# Binding an exposed strand edge on a mycobacterial short-chain dehydrogenase

An exposed β-strand edge beside a hydrophobic surface poses a double chemical problem: its backbone amides and carbonyls need hydrogen-bond partners, while the nonpolar side chains nearby need cover from water. This was the site presented to a 70-residue minibinder by a short-chain dehydrogenase from Mycobacterium. All structures and binding outcomes here were computed, and none was measured.

Target sequence: MLVNNAGFGTYGRFSELDADREHELVAVNVDALVRLTHAVLPGMLARGRGGILNVASTIAFTPGTYQATYGASKAFVLSLSRALWAETRGSGVTVTALCPGPTRTGFVDALGSDVSHTAIYRRLAAPEPVVSAGLRALDRGRGVAVPGWRNRIMSTASSFSPGWLSALISARLLRPAAATTHAGR

Starting binder: EEIILNNPGPSDNKEFFYVFAKKVFERVLSSKVLKKVLEAIKKGPFMVIRDDDGNVYVIDKGKKKLIYKA

Co-folded model of the target and the binder:
């Protein structure tokens, strides 16, 4: 069994984010995951048993406006996991993408800016039910797990929405706090 | 069976990683051994491995440390 639990995010206008931080995000969320998954998968297939659980995000289902690199990295992980799930069917090996929504983890605190004012991050979940849902999906041979019925509804709606509309809705919900925090300090 | 828990990021995911390790290892370890392993991973190591012989290692900064020998 392999669990790829890695990931951090960045938040803000892409043009204003630190370039080295954005590069590190891709190295951690994408490159490290690809390398380790590729390293273990041949042995799992040869034995005819194994499981890989890749932690994506609900952001993987929508354009990540103001989280452009992070959202793109999680879409990569989801797409890779779905493809590998299909390739490994009938082999005794399962690849599952776990797509959590906002959770009460150090992840929200480490985004480098205060996202607590955004509508999408006001509802934080405990990590235990999320982890359990991912492990159950892996044990059952499922390709994708989206814990929480509200998250499943929103992810499904996003998947059937035009990309330009989802991007503009995300922009409105995730817009960085601005001018009012600068006035009257 | 071989178990690899990968956590290459900084401390951002320590709680999530800890919960993964707890739920995965409680399936294959006794309560006493589990407590020992969980204490070793509180700092958020880069990787935790259980090999096919049942030994448990942590990897941090390229150094492999034995936590439990089966």

In the starting model, the binder's first strand paired with the target's M1 to N5, and its first helix lay against the target helix spanning P127 to D139. Each mutant was made from the baseline, the best design up to that point. Residues below belong to the binder unless assigned to the target.

## 1. P10S and D12E

The P10S/D12E mutant was predicted to bind about as well as the start, which remained the baseline. Neither proline nor serine at loop position 10 made a lasting contact. D12 had only grazed target F8 and T105, whereas the longer E12 formed a salt bridge with target R21, a backbone hydrogen bond with target F107 and a contact with target A110. Losses elsewhere, including E1's salt bridge to target R49, may have offset these gains.

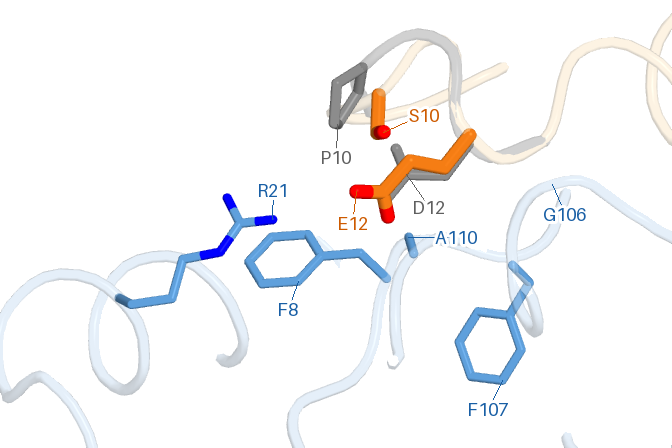
D12E and P10S near target R21, F107 and A110, with old side chains gray, new ones orange and target residues blue. These views use one predicted model apiece and draw its polar contacts as dashes; only those that persist from model to model count as bonds in the text.

## 2. L5G and V19Q

Predicted binding was severely impaired by L5G and V19Q. On the strand, glycine made a backbone hydrogen bond to target V3 but gave up leucine's packing against it, and the neighbouring strand pairing shifted. On the helix, Q19 kept target E128 and V131 but lost target P127. A floppier strand, a more polar helix face or both could have been responsible.

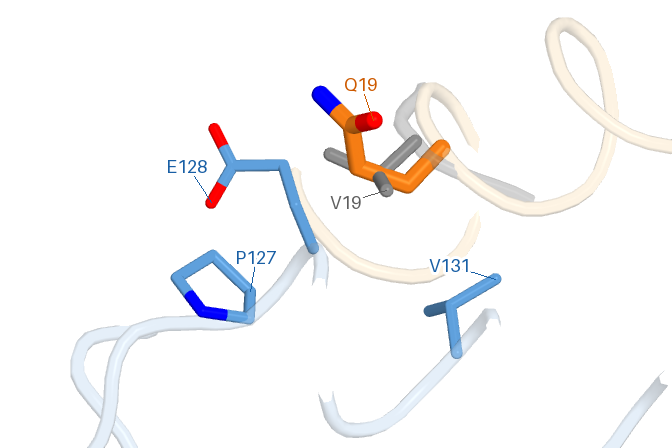
V19Q beside target P127, E128 and V131.

## 3. N13D and F17M

With N13D and F17M, predicted affinity went down. Loop residue 13 exchanged its hydrogen bond to the target's G7 backbone for one to target T105, and packed against target T105 and F107. Helix residue 17 still touched target N5, so the redirected loop seemed the likelier cause.

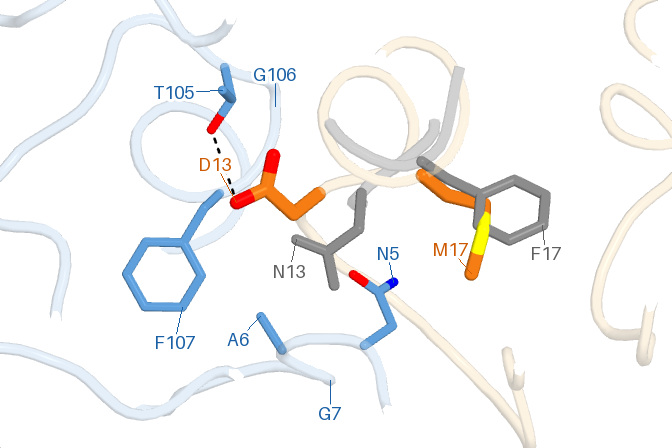
N13D and F17M with target N5, G7, T105 and F107.

## 4. E15Q and F17L

The E15Q/F17L mutant bound about as well as the baseline in the prediction. Neutral Q15 moved from target P127 to target T105, and L17 only brushed target N5, where phenylalanine had packed. Apparently neither the charge nor the ring was essential at these helix positions.

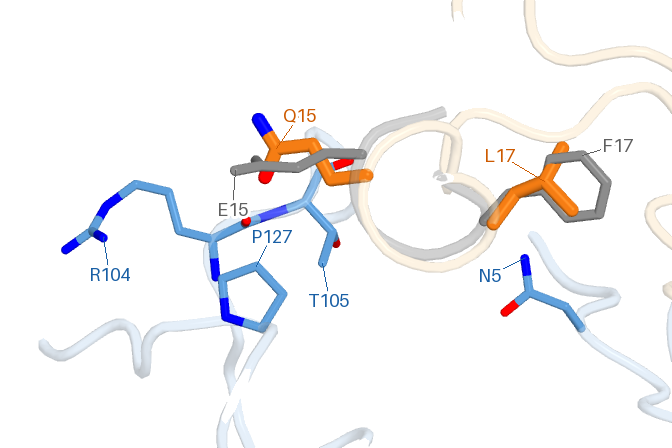
E15Q and F17L near target N5, T105 and P127.

## 5. L5A and E15N

Modelled binding under L5A and E15N was greatly weakened. L5 had rested on target V3 and E15 on target P127, but the mutant could not be placed reliably, so its contacts were unknown. This second large loss on shortening residue 5 suggested a need for nonpolar bulk there, although each came with another substitution.

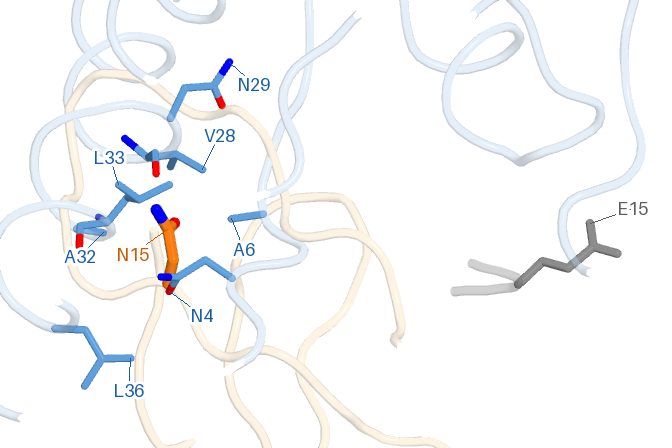
E15N, with the mutant laid onto the earlier design's pose and target N4, A6, V28 and L36 drawn.

## 6. N13H and R27N

For N13H with R27N, computed affinity fell. H13 lay against target G7 and made a backbone hydrogen bond to target N5, replacing the bond to the target's G7 backbone. On the helix, the short, neutral N27 lost arginine's salt bridge to target D139 and found no new partner. Either change could have accounted for the decline.

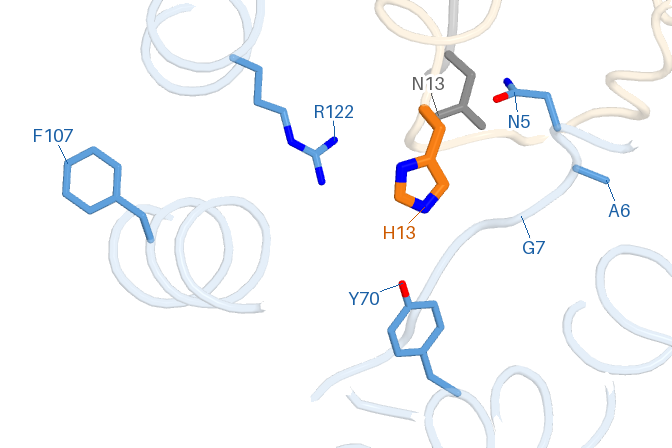
N13H with target N5, A6 and G7.

## 7. I4M and K23Y

The I4M/K23Y mutant was predicted to bind worse. M4 retained the backbone pairing with target M1 and V3 and the packing against target L2, though methionine favors a strand less than isoleucine does. On the helix, Y23 lay across target E128, S132 and L135 without lysine's hydrogen bond to that serine. E1's salt bridge to target R49 also disappeared, leaving several possible causes.

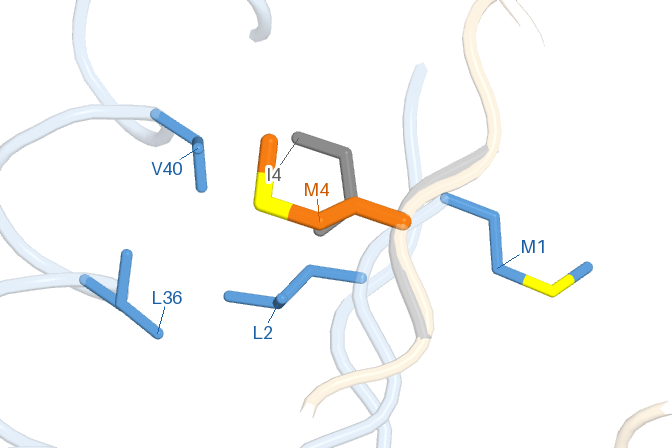
I4M among target M1, L2, L36 and V40.

## 8. F16M and K23L

Predicted binding was preserved under F16M and K23L. On the helix, F16 had covered target P100, P127, V130 and V131, while M16 touched only target T105. L23 kept only target V131. Neither the aromatic ring nor the hydrogen bond to target S132 seemed indispensable, though new packing of D12 against target F107 may have compensated.

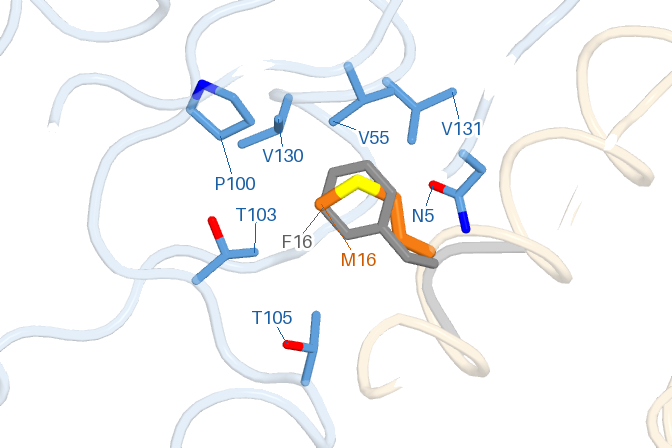
F16M near target P100, T105, V130 and V131.

## 9. E15Q and F16L

With E15Q and F16L, predicted affinity stayed level. Q15 still touched target P127, and L16 retained target P127, V130 and V131, while F20 gained target L98. An aliphatic side chain appeared adequate for this nonpolar patch.

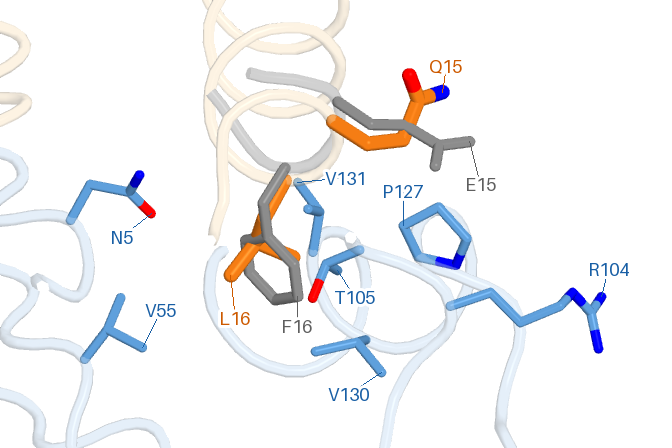
F16L and E15Q beside target P127, V130 and V131.

## 10. F20D and R27G

The F20D/R27G mutant was expected to bind far worse, and no dependable bound arrangement emerged. F20 had sat among target V3, L53, V55, V131 and L135, where burying a carboxylate should be costly. Glycine removed the side chain that paired with target D139 and may also have loosened the helix. The two effects could not be separated.

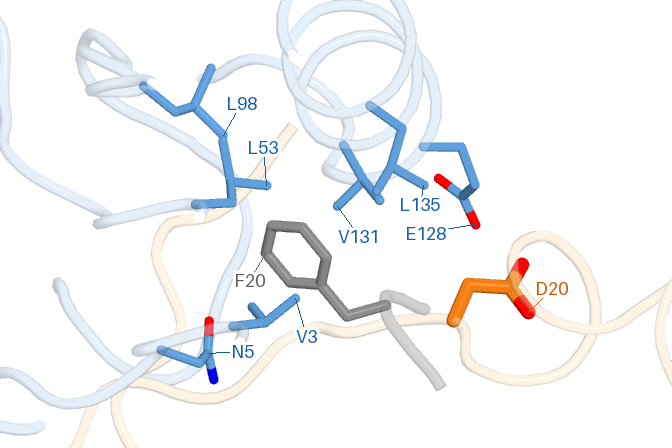
F20D, with the mutant laid onto the earlier design's pose, near target V3, L53, V131 and L135.

## 11. F17L and F20I

Under F17L and F20I, modelled binding was essentially unchanged. L17 still met target N5, but I20 reached only V131 in the target's hydrophobic patch. New packing of F16 on target V55 and M47 on target L36 may have helped make a smaller nonpolar residue tolerable. The starting design was still the baseline.

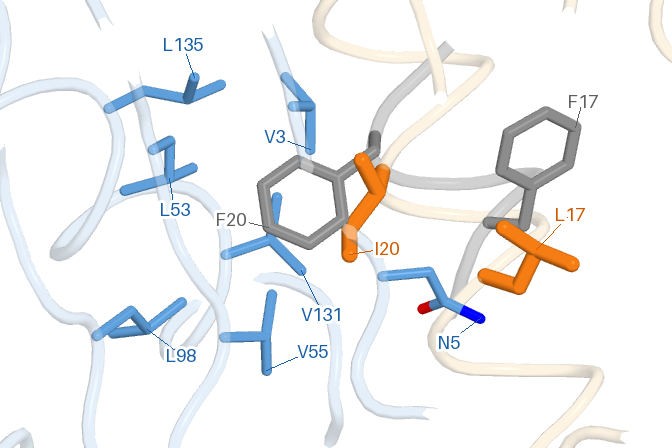
F20I and F17L with target V3, N5, V55 and V131.

## 12. F16M and F46D

With F16M and F46D, predicted affinity rose, and this mutant became the baseline. M16 kept only target V131 from phenylalanine's contacts, and F20 gained target L98. Residue 46, on the second strand, had no persistent target contact before or after. The contacts did not explain the gain well, and because F16M had earlier come with K23L, neither substitution was isolated.

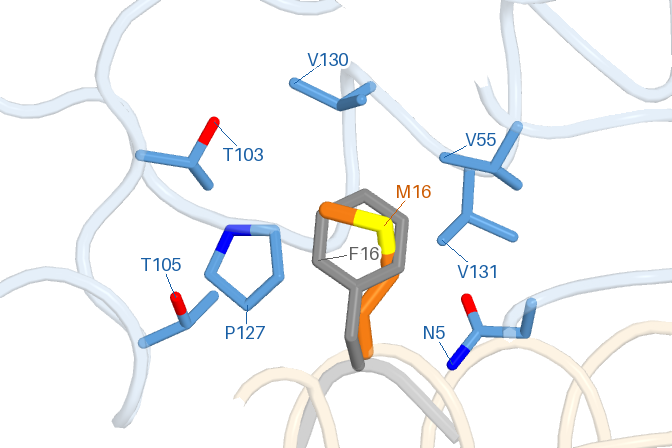
F16M near target V55, P127, V130 and V131.

## 13. N13L and F20W

The N13L/F20W mutant was predicted to bind worse than the new baseline. L13 packed against target N5 and G7 and kept its own backbone hydrogen bond, but could not replace asparagine's side-chain bond to the target's N5 backbone. W20 kept phenylalanine's packing partners and added a hydrogen bond to target N5, which F17 no longer touched. The missing loop bond or crowding by the indole may have been the cost.

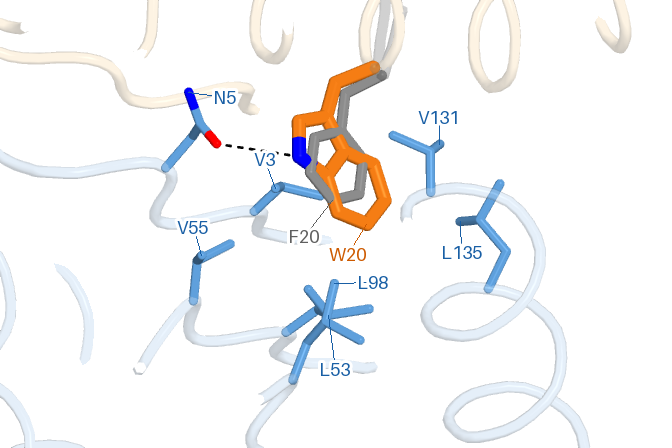
F20W among target V3, N5, L53, V55, L98, V131 and L135.

## 14. D12Y and R27E

Computed binding was sharply impaired by D12Y and R27E, and the binder shifted position. In the baseline, D12 hydrogen-bonded to the backbone of target G7 and G9 and lay against target F8; Y12 held none of these. E27 lost the salt bridge to target D139 and would be expected to repel it. Losing polar anchors at both ends of the helix plausibly let the binder slide.

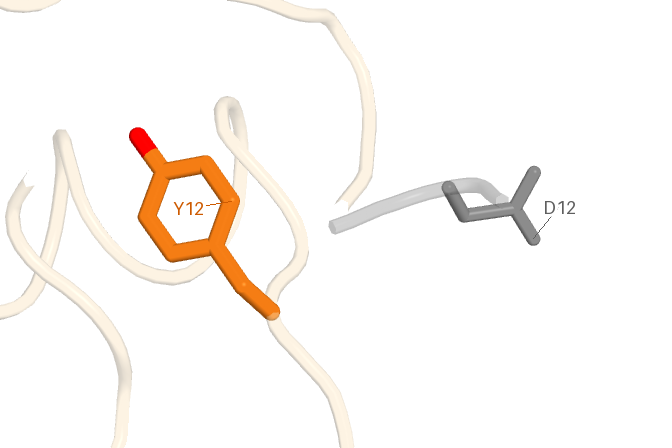
D12Y, with the old binder laid onto the new pose and no target residue close enough to draw.

## 15. L5V and F17L

For L5V with F17L, predicted affinity dropped. V5 still touched target V3, L17 scarcely reached target N5, and D12 lost its bonds to target G7 and G9. Since F17L had been tolerated in two mutants of the starting design, suspicion fell on the smaller side chain at position 5.

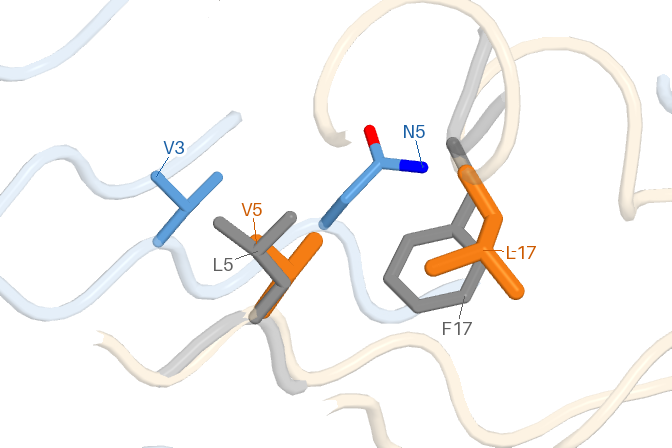
L5V and F17L beside target V3 and N5.

## 16. L5I and S31P

The L5I/S31P mutant was predicted to bind better and became the baseline. I5 packed against target V3 as leucine had, and residue 31, in the second helix, made no lasting target contact in either form. M16 gained target V55 and V130, while F17 lost target N5 and F20 lost target L98. Isoleucine may have helped by combining leucine's bulk with strand-favoring β-branching, but proline could also have contributed through the fold.

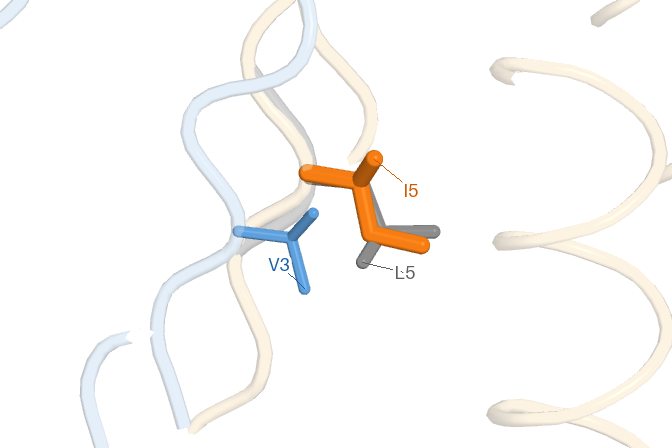
L5I against target V3.

## 17. I3D and I4V

Predicted binding was weakened under I3D and I4V. Strand residue 3 only skimmed target M1 either way, and V4 kept the pairing with target M1 and V3 and the contact with target L2. These local contacts did not explain the decline, though the distant salt bridge from R27 to target D139 was lost, and aspartate is a poor strand former.

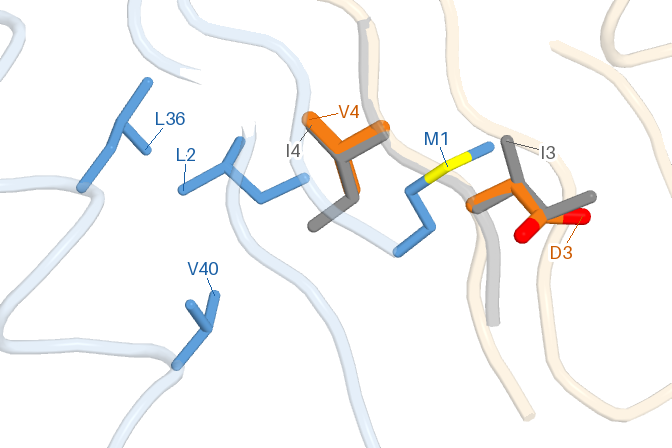
I4V and I3D near target M1, L2, L36 and V40.

## What this target wants from a binder

The best design was mutant 16, carrying L5I, F16M, S31P and F46D. It was predicted to bind better than the start, with a confidently modelled interface.

Final binder: EEIIINNPGPSDNKEMFYVFAKKVFERVLSPKVLKKVLEAIKKGPDMVIRDDDGNVYVIDKGKKKLIYKA

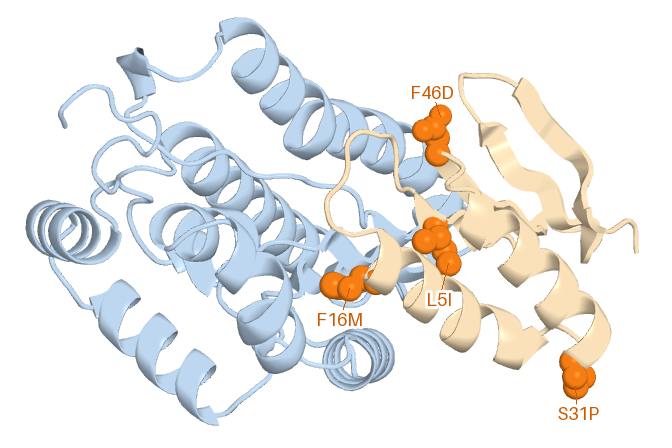
The final complex, with the target pale blue, the binder pale orange and the side chains of L5I, F16M, S31P and F46D as orange spheres.

Because substitutions came in pairs, the preferences of single positions remained inferences. The predictions favored a strand paired to the target's edge through E2, I4 and N6, with isoleucine at position 4 and leucine or isoleucine at 5 to cover target V3. In the loop, they favored an acidic residue at 12 and asparagine at 13, both hydrogen-bonding to the target's backbone. On the helix, they favored a nonpolar face made of residues 16, 19, 20 and 24 over the patch around target V131 and L135, with R27 reaching target D139. Positions 15, 16, 17 and 23 accepted some variation, and neither 16 nor 20 had to be aromatic.

The predictions disfavored mutants that shrank residue 5, replaced I4, N13 or R27, or put tyrosine at 12, glutamine at 19, or aspartate or tryptophan at 20. Both improvements included a substitution without steady target contact, so positions outside the interface also merited attention.